Biochemist: What is the target, and where does the binder sit?

Structural biologist: It is a PCI domain-containing protein from the Asgard archaea. The site is a hydrophobic patch on its helices, bordered by lysines and loops.

Biochemist: Here is the target sequence: MARKPKVKRINCKKCGESWLPTEVPTNKEWTKMAPMPDSEGRVTIMMMATWSCPSCGKSTMGLKGKYKDEGTTGPSKKERIVEFIEKSDKKIPLTDIAAELTLSEENVEKALNAFVKMKTISGKIEDGYFIKE

And the starting minibinder, 92 residues long: SIRRRYRRYRRRIMRLFRLLKRVERHMSERLFMELRARLYDLLSRLDEAIEMYKYYKEEYENPEEALKDIMEEMILIGLEISDAEKEIRRFQ

The predicted pose of the binder on its target:
Amino acid sequence: MARKPKVKRINCKKCGESWLPTEVPTNKEWTKMAPMPDSEGRVTIMMMATWSCPSCGKSTMGLKGKYKDEGTTGPSKKERIVEFIEKSDKKIPLTDIAAELTLSEENVEKALNAFVKMKTISGKIEDGYFIKE
Amino acid sequence: SIRRRYRRYRRRIMRLFRLLKRVERHMSERLFMELRARLYDLLSRLDEAIEMYKYYKEEYENPEEALKDIMEEMILIGLEISDAEKEIRRFQ
């Protein structure tokens, strides 16, 4: 079965006209990809394009599509942090989190404080531990 | 802003590539290639984050949750840049 890219409508900022990436001929197309594969061998390929708005002619850039090549997908570092904390006991040594994320302990503390402020996780840091809730 | 953070981080990464090349002779080939791969990974993730920011800003009427995901990734990238910088500067 063919893999479908995720596709959103392109909106002209000038006049509000809207089209699907396939409805209007592109002026220019190019791809961007990560310079290196992830640990699972996957490469993210972003298909970029420009269009001329069919109503007003304004040049509009957008994402034509996006996909990863075949291979296994690993969780992002953010997803690993959240999952690790969810699976852990109420009181988690910062050293355990640092080892999980391959970050220095100093920077783990900064990351956790930022994620608490953003409400990504719930807890506080106390005496070298992250206390859930 | 996300755009300002992107420009700042990209400048730091490019500066670190130059520093790494300058101190290459003071480290093993394995360590040099490992650090270089880490910088490439950071650059790739940073460039993807800004393209996803542009995508969500343009395509969604209420992109707040998607922009939060992007900011979380940017925060991690910045901290990893700091870690990489500390390791490279040990060879100056």

How do they meet?

Structural biologist: Every structure here, and every verdict on whether a swap strengthens or weakens binding, is computed rather than measured. The binder mainly uses its third helix. Its Ile75, Leu76 and Leu79 cover the patch around the target's Ala111, Ala114 and Phe115, while its Glu72 and Glu80 pair with the target's Lys78 and Lys77, respectively. Each variant is built on the best design so far, the reference, and compared with it.

Biochemist: What happens with Glu61 to Trp and Glu65 to Arg?

Structural biologist: The variant outperforms the start in silico and becomes the reference. Neither glutamate has a steady target contact. Afterward the binder shifts: Trp61, in a loop, still has none, and Arg65, on helix 3, only grazes the target's Met36. These contacts don't explain the gain.

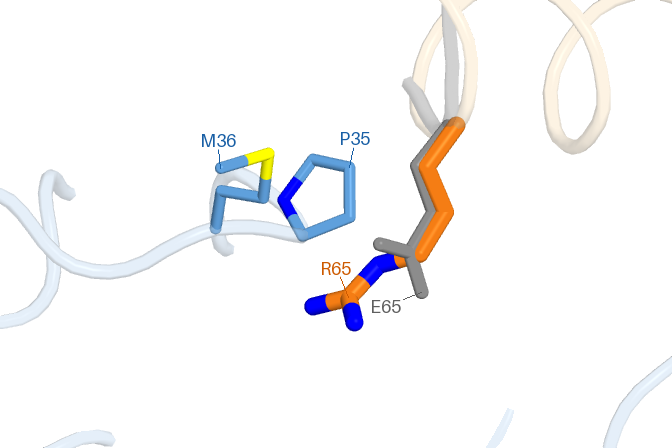
Glu65 to Arg near target Pro35 and Met36, with the old binder overlaid on the new pose, the old side chain gray, the new orange and target residues blue. These views use one predicted model apiece and draw its polar contacts as dashes; the text follows the consensus of the predictions, so the two can differ.

Biochemist: And Ala66 to Pro with Glu72 to Ala?

Structural biologist: That pair is predicted to be very harmful, leaving no reliable binding arrangement. Glu72 lies against the target's Phe115 and Met118, forms a salt bridge with Lys78 and hydrogen-bonds to Thr120. Alanine cannot make those polar links. Ala66 only brushes the target's Pro35, but proline may distort helix 3, so either swap could be responsible.

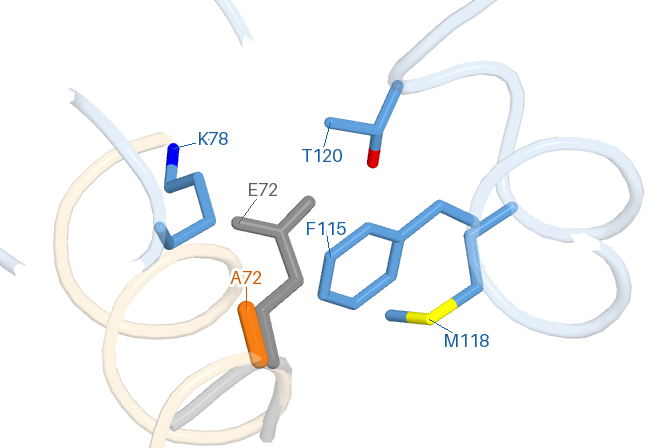
Glu72 to Ala, overlaid on the earlier pose, with target Lys78, Phe115, Met118 and Thr120.

Biochemist: What about Tyr6 to Arg and Leu76 to Gly?

Structural biologist: It underperforms badly in silico, and the binder cannot be placed with confidence. Tyr6, on helix 1, has no steady contact, whereas Leu76 rests against the target's Lys77, Lys78 and Phe115. Glycine probably leaves a hole there and loosens the helix.

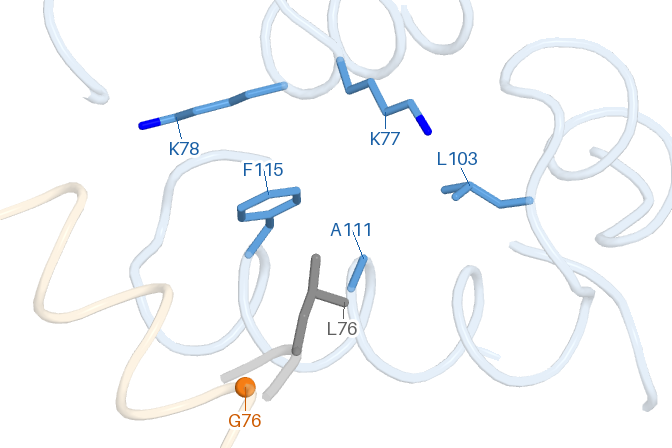
Leu76 to Gly beside target Lys77, Lys78 and Phe115.

Biochemist: Glu59 to Asp with Leu76 to Trp?

Structural biologist: This too is predicted to be very harmful, with no dependable placement. The loop swap at 59 is conservative and removes no steady contact. More likely, tryptophan is too bulky for the space leucine fills.

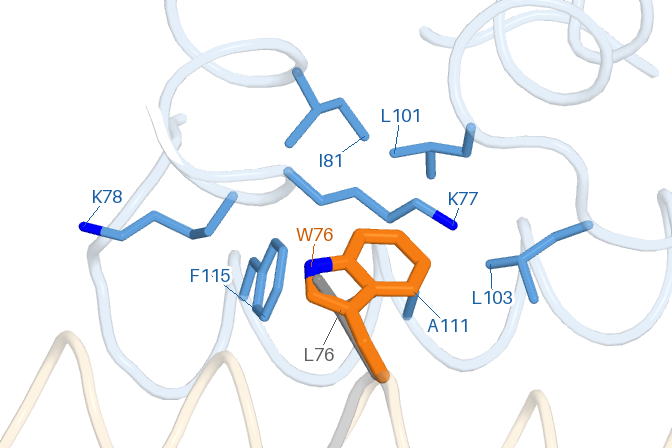
Leu76 to Trp, overlaid on the earlier pose, among target Lys77, Lys78, Ile81 and Phe115.

Biochemist: How does Glu72 to Ala fare with Ser82 to Glu?

Structural biologist: It underperforms in silico. Ala72 still touches the target's Lys78 and Phe115, but loses the salt bridge and its reach to Met118 and Thr120. Farther along helix 3, Ser82 only skims the target's Asn107, while Glu82 pairs with its Lys110. That new bridge apparently cannot cover the loss.

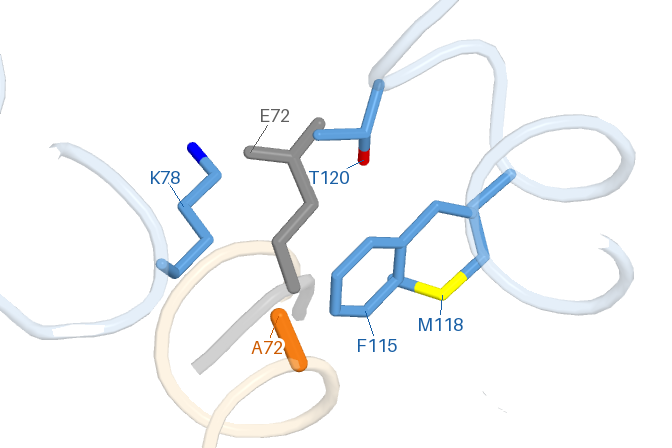
Glu72 to Ala facing target Lys78, Phe115, Met118 and Thr120.

Biochemist: And Glu80 to Trp with Ser82 to Glu?

Structural biologist: These swaps are predicted to be helpful, and both join the reference. Trp80 gives up the salt bridge to the target's Lys77, but lies along that lysine and Leu103 and hydrogen-bonds to the backbone of Leu101 and Thr102. An indole offers both a broad nonpolar face and an NH donor. Glu82 again pairs with the target's Lys110, and the binder's Arg45 no longer sits near the like-charged target Lys77. Neither swap can take sole credit.

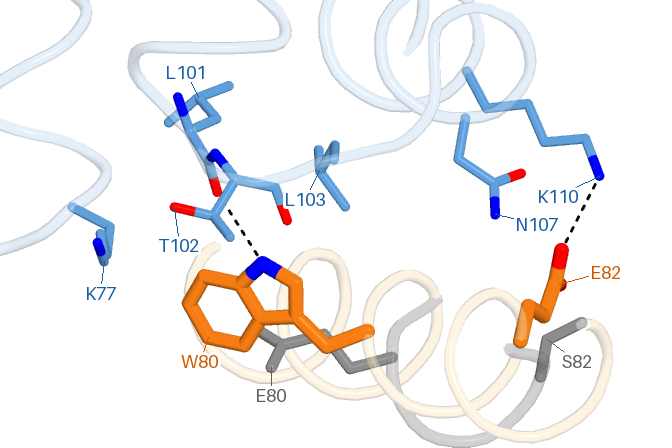
Glu80 to Trp and Ser82 to Glu with target Lys77, Leu101, Thr102, Leu103 and Lys110.

Biochemist: What about Arg65 to Glu and Trp80 to Glu?

Structural biologist: The variant underperforms by a wide margin in silico. Position 65 has no steady contact either way. The binder shifts, and Glu80 regains its bridge to the target's Lys77, but the backbone hydrogen bonds vanish and the binder's Arg45 approaches that lysine again. This suggests tryptophan is worth more here than the charge pair.

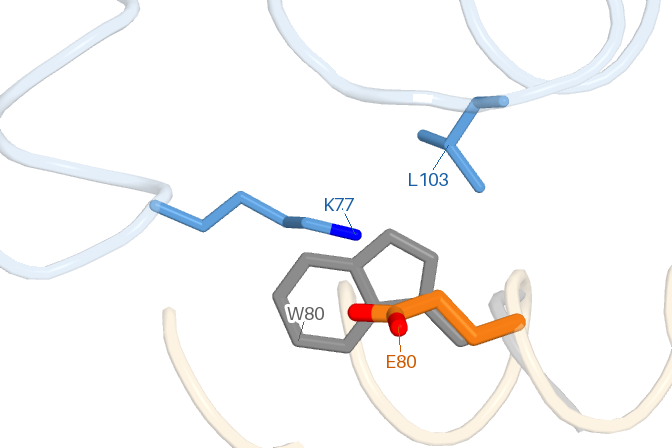
Trp80 to Glu near target Lys77 and Leu103, with the old binder overlaid on the new pose.

Biochemist: Asp47 to Lys with Trp80 to Asn?

Structural biologist: The predicted effect is very harmful. Position 47, on helix 2, stays without a steady partner. Of tryptophan's contacts, the smaller Asn80 keeps only the target's Leu103. The binder moves and picks up contacts with the target's Pro37 and Ser39, which apparently don't compensate.

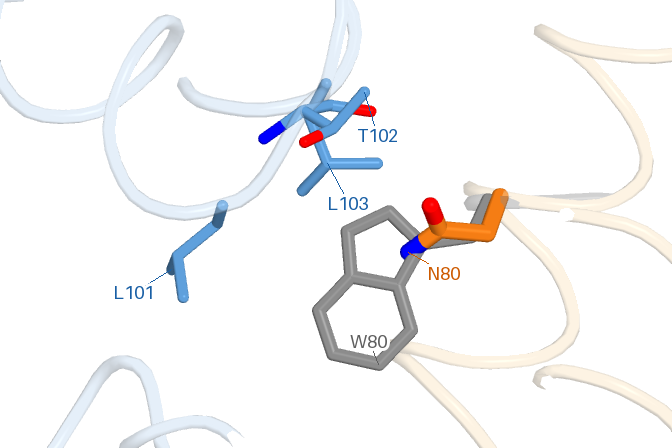
Trp80 to Asn near target Leu101, Thr102 and Leu103, with the old binder overlaid on the new pose.

Biochemist: How about Leu42 to Ile and Tyr56 to Leu?

Structural biologist: This variant outperforms the reference in silico and replaces it. Neither helix 2 position steadily touches the target, before or after. The binder resettles, and the target's Asn107 hydrogen-bonds to the binder's Glu82 instead of its Leu79 backbone. The benefit may be indirect, as the contacts don't account for it.

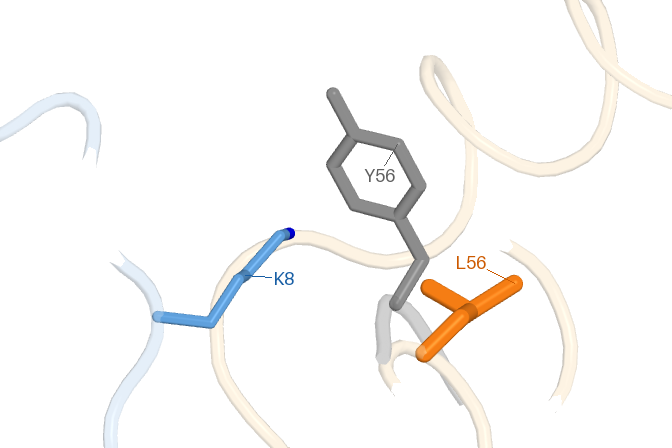
Tyr56 to Leu near target Lys8, with the old binder overlaid on the new pose.

Biochemist: Glu58 to Asp with Leu76 to Asp?

Structural biologist: It underperforms severely in silico, yielding no trustworthy complex. Glu58, on helix 2, has no steady contact, but Leu76 now nestles against the target's Leu101 and Phe115. Burying a carboxylate there would probably be costly.

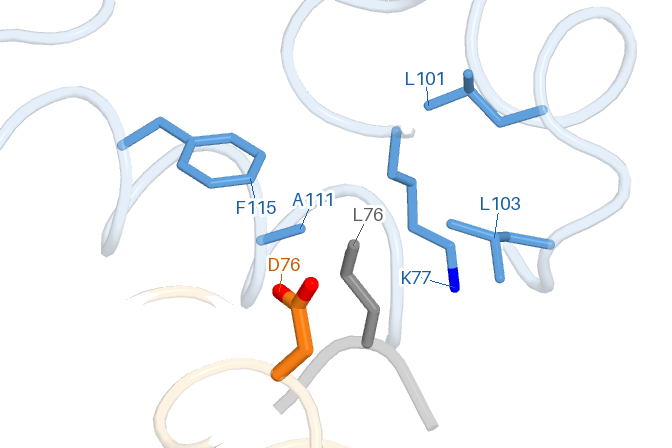
Leu76 to Asp among target Leu101, Leu103 and Phe115.

Biochemist: What do Glu51 to Asp and Leu79 to Phe do?

Structural biologist: Together they are predicted to be harmful. On helix 2, the shorter Asp51 loses the target's Met46. Phe79 keeps the target's Asn107, Lys110 and Ala111 but loses Leu103. As the binder shifts, its Tyr55 and Lys68 leave the target's Lys8 and Met118, respectively. Either swap could contribute.

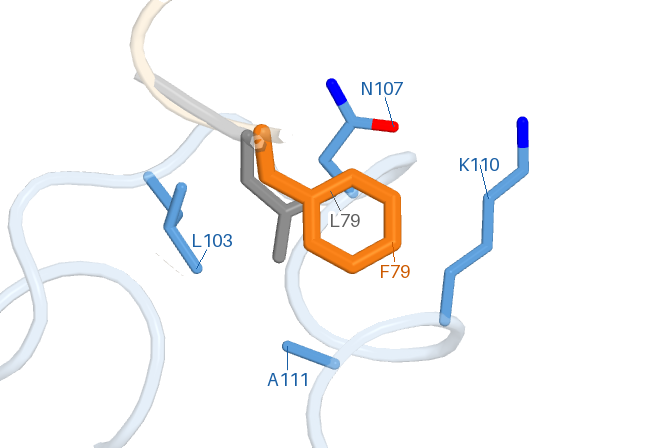
Leu79 to Phe near target Leu103, Asn107, Lys110 and Ala111, with the old binder overlaid on the new pose.

Biochemist: Glu59 to Lys with Asp83 to Glu?

Structural biologist: That underperforms heavily in silico. Position 59 still lacks a steady partner. Asp83, on helix 3, hydrogen-bonds to the target's Ser104 and Asn107, and Glu83 keeps those bonds. But the binder moves, and its Asp69 and Glu72 lose their bridges to the target's Lys78, with Asp69 turning to the target's Arg80. The longer side chain may preserve local bonds by displacing the helix.

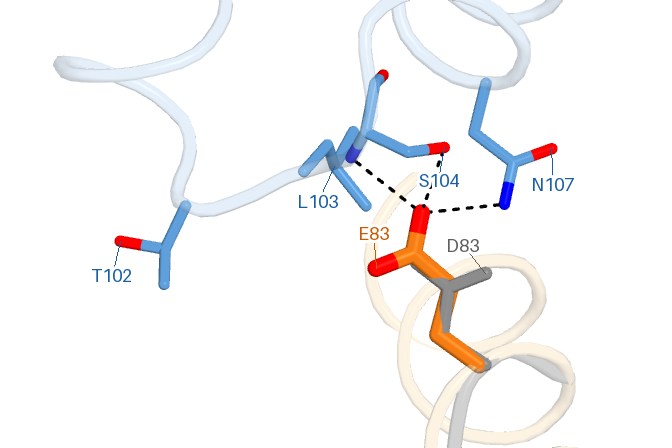
Asp83 to Glu near target Leu103, Ser104 and Asn107, with the old binder overlaid on the new pose.

Biochemist: And Glu59 to Leu with Asp83 to Leu?

Structural biologist: The pair is predicted to be very harmful, and the binder's position becomes uncertain. Leucine's side chain cannot hydrogen-bond to the target's Ser104 or Asn107, a likelier cause than the loop swap.

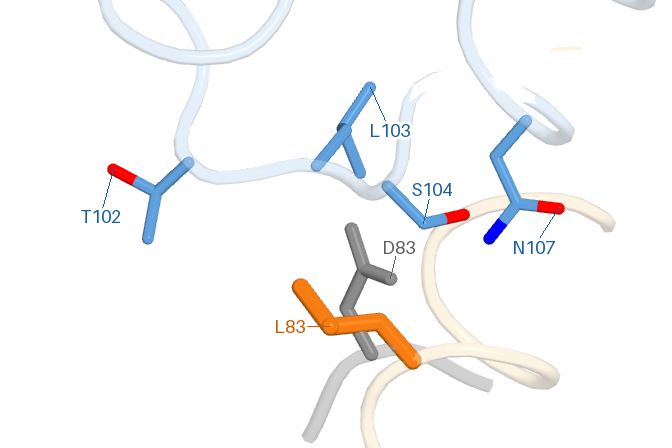
Asp83 to Leu beside target Ser104 and Asn107.

Biochemist: Glu72 to Trp with Asp83 to Asn?

Structural biologist: In silico it greatly underperforms, with no convincing fit. Tryptophan cannot form a salt bridge with the target's Lys78, and neutral asparagine may accept hydrogen bonds less well around the target's Ser104. The two effects can't be separated.

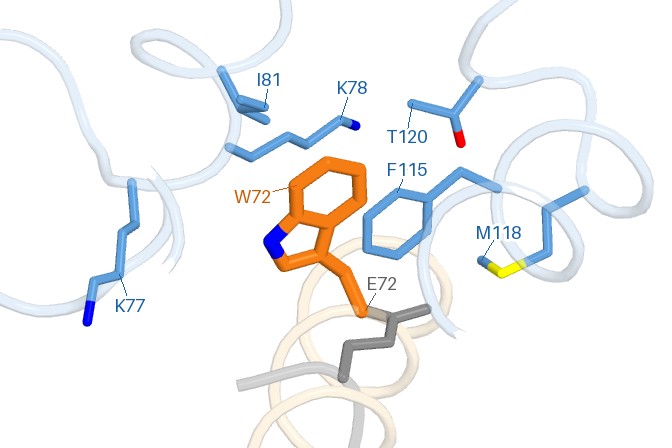
Glu72 to Trp among target Lys78, Phe115, Met118 and Thr120.

Biochemist: What about Asp41 to Ile and Asn62 to Met?

Structural biologist: They are predicted to be harmful. Asp41, on helix 2, touches the target's Asp38 and Ser39 and hydrogen-bonds to the latter's backbone. Ile41 keeps none of this, and the binder shifts. Loop position 62 has no steady contact either way, so the lost polar link is the likelier explanation.

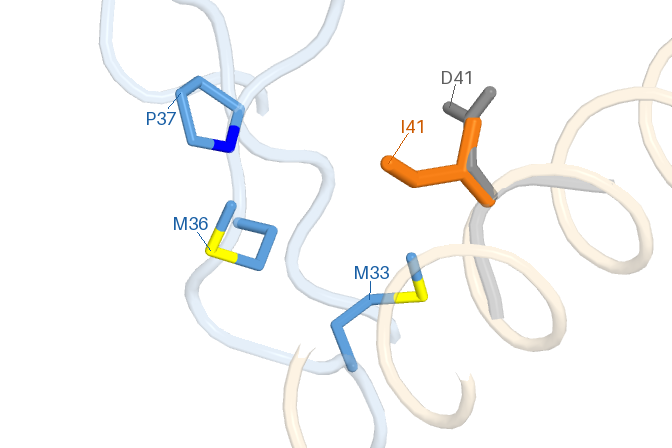
Asp41 to Ile near target Met33, Met36 and Pro37, with the old binder overlaid on the new pose.

Biochemist: Asn62 to Tyr with Leu79 to His?

Structural biologist: This variant underperforms sharply in silico and has no reliable placement. Asn62 has no steady contact to lose, while Leu79 fits among the target's Leu103, Asn107, Lys110 and Ala111. Histidine's flat, polar ring probably suits that niche poorly.

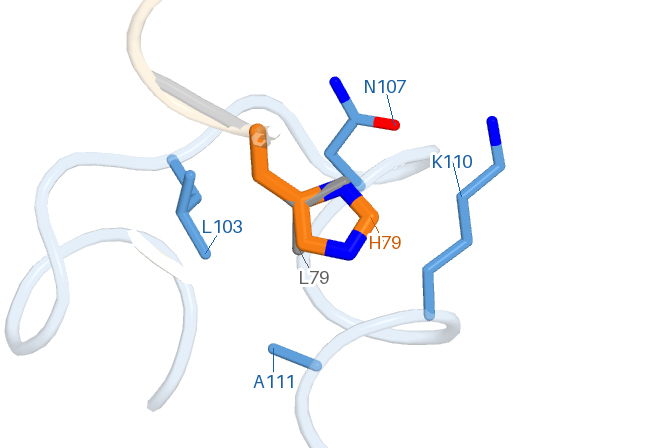
Leu79 to His, overlaid on the earlier pose, with target Leu103, Asn107, Lys110 and Ala111.

Biochemist: Which design comes out best?

Structural biologist: The one carrying Leu42 to Ile, Tyr56 to Leu, Glu61 to Trp, Glu65 to Arg, Glu80 to Trp and Ser82 to Glu. It far outperforms the start in silico, with a confidently predicted interface in which Trp61 now rests against the target's Lys4 and Pro5.

Its sequence is: SIRRRYRRYRRRIMRLFRLLKRVERHMSERLFMELRARLYDILSRLDEAIEMYKYLKEEYWNPERALKDIMEEMILIGLWIEDAEKEIRRFQ

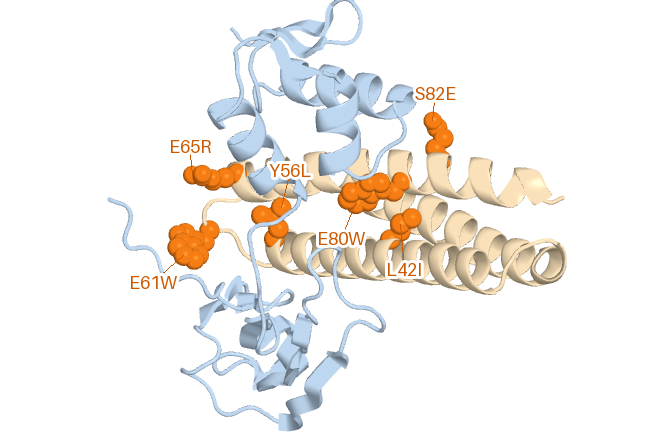
The whole final complex, with the target pale blue, the binder pale orange and side chains that differ from the start as orange spheres.

Biochemist: So what does this target want from a binder?

Structural biologist: The predictions favor a helix with leucines at 76 and 79 over the hydrophobic patch, flanked by precisely placed acids: Glu72 for the target's Lys78 and Thr120, and the short Asp83 for its Ser104 and Asn107. They also favor Trp80 against the target's Leu101 to Leu103 loop, together with Glu82 near its Lys110. The binder's Asp41 and Glu51 appear to add support from helix 2.

Because the swaps come in pairs, each preference is an inference. Still, the predictions argue against glycine, bulk or negative charge at 76, rings at 79, smaller polar residues at 80, replacing the acids at 72 and 83, and proline in helix 3.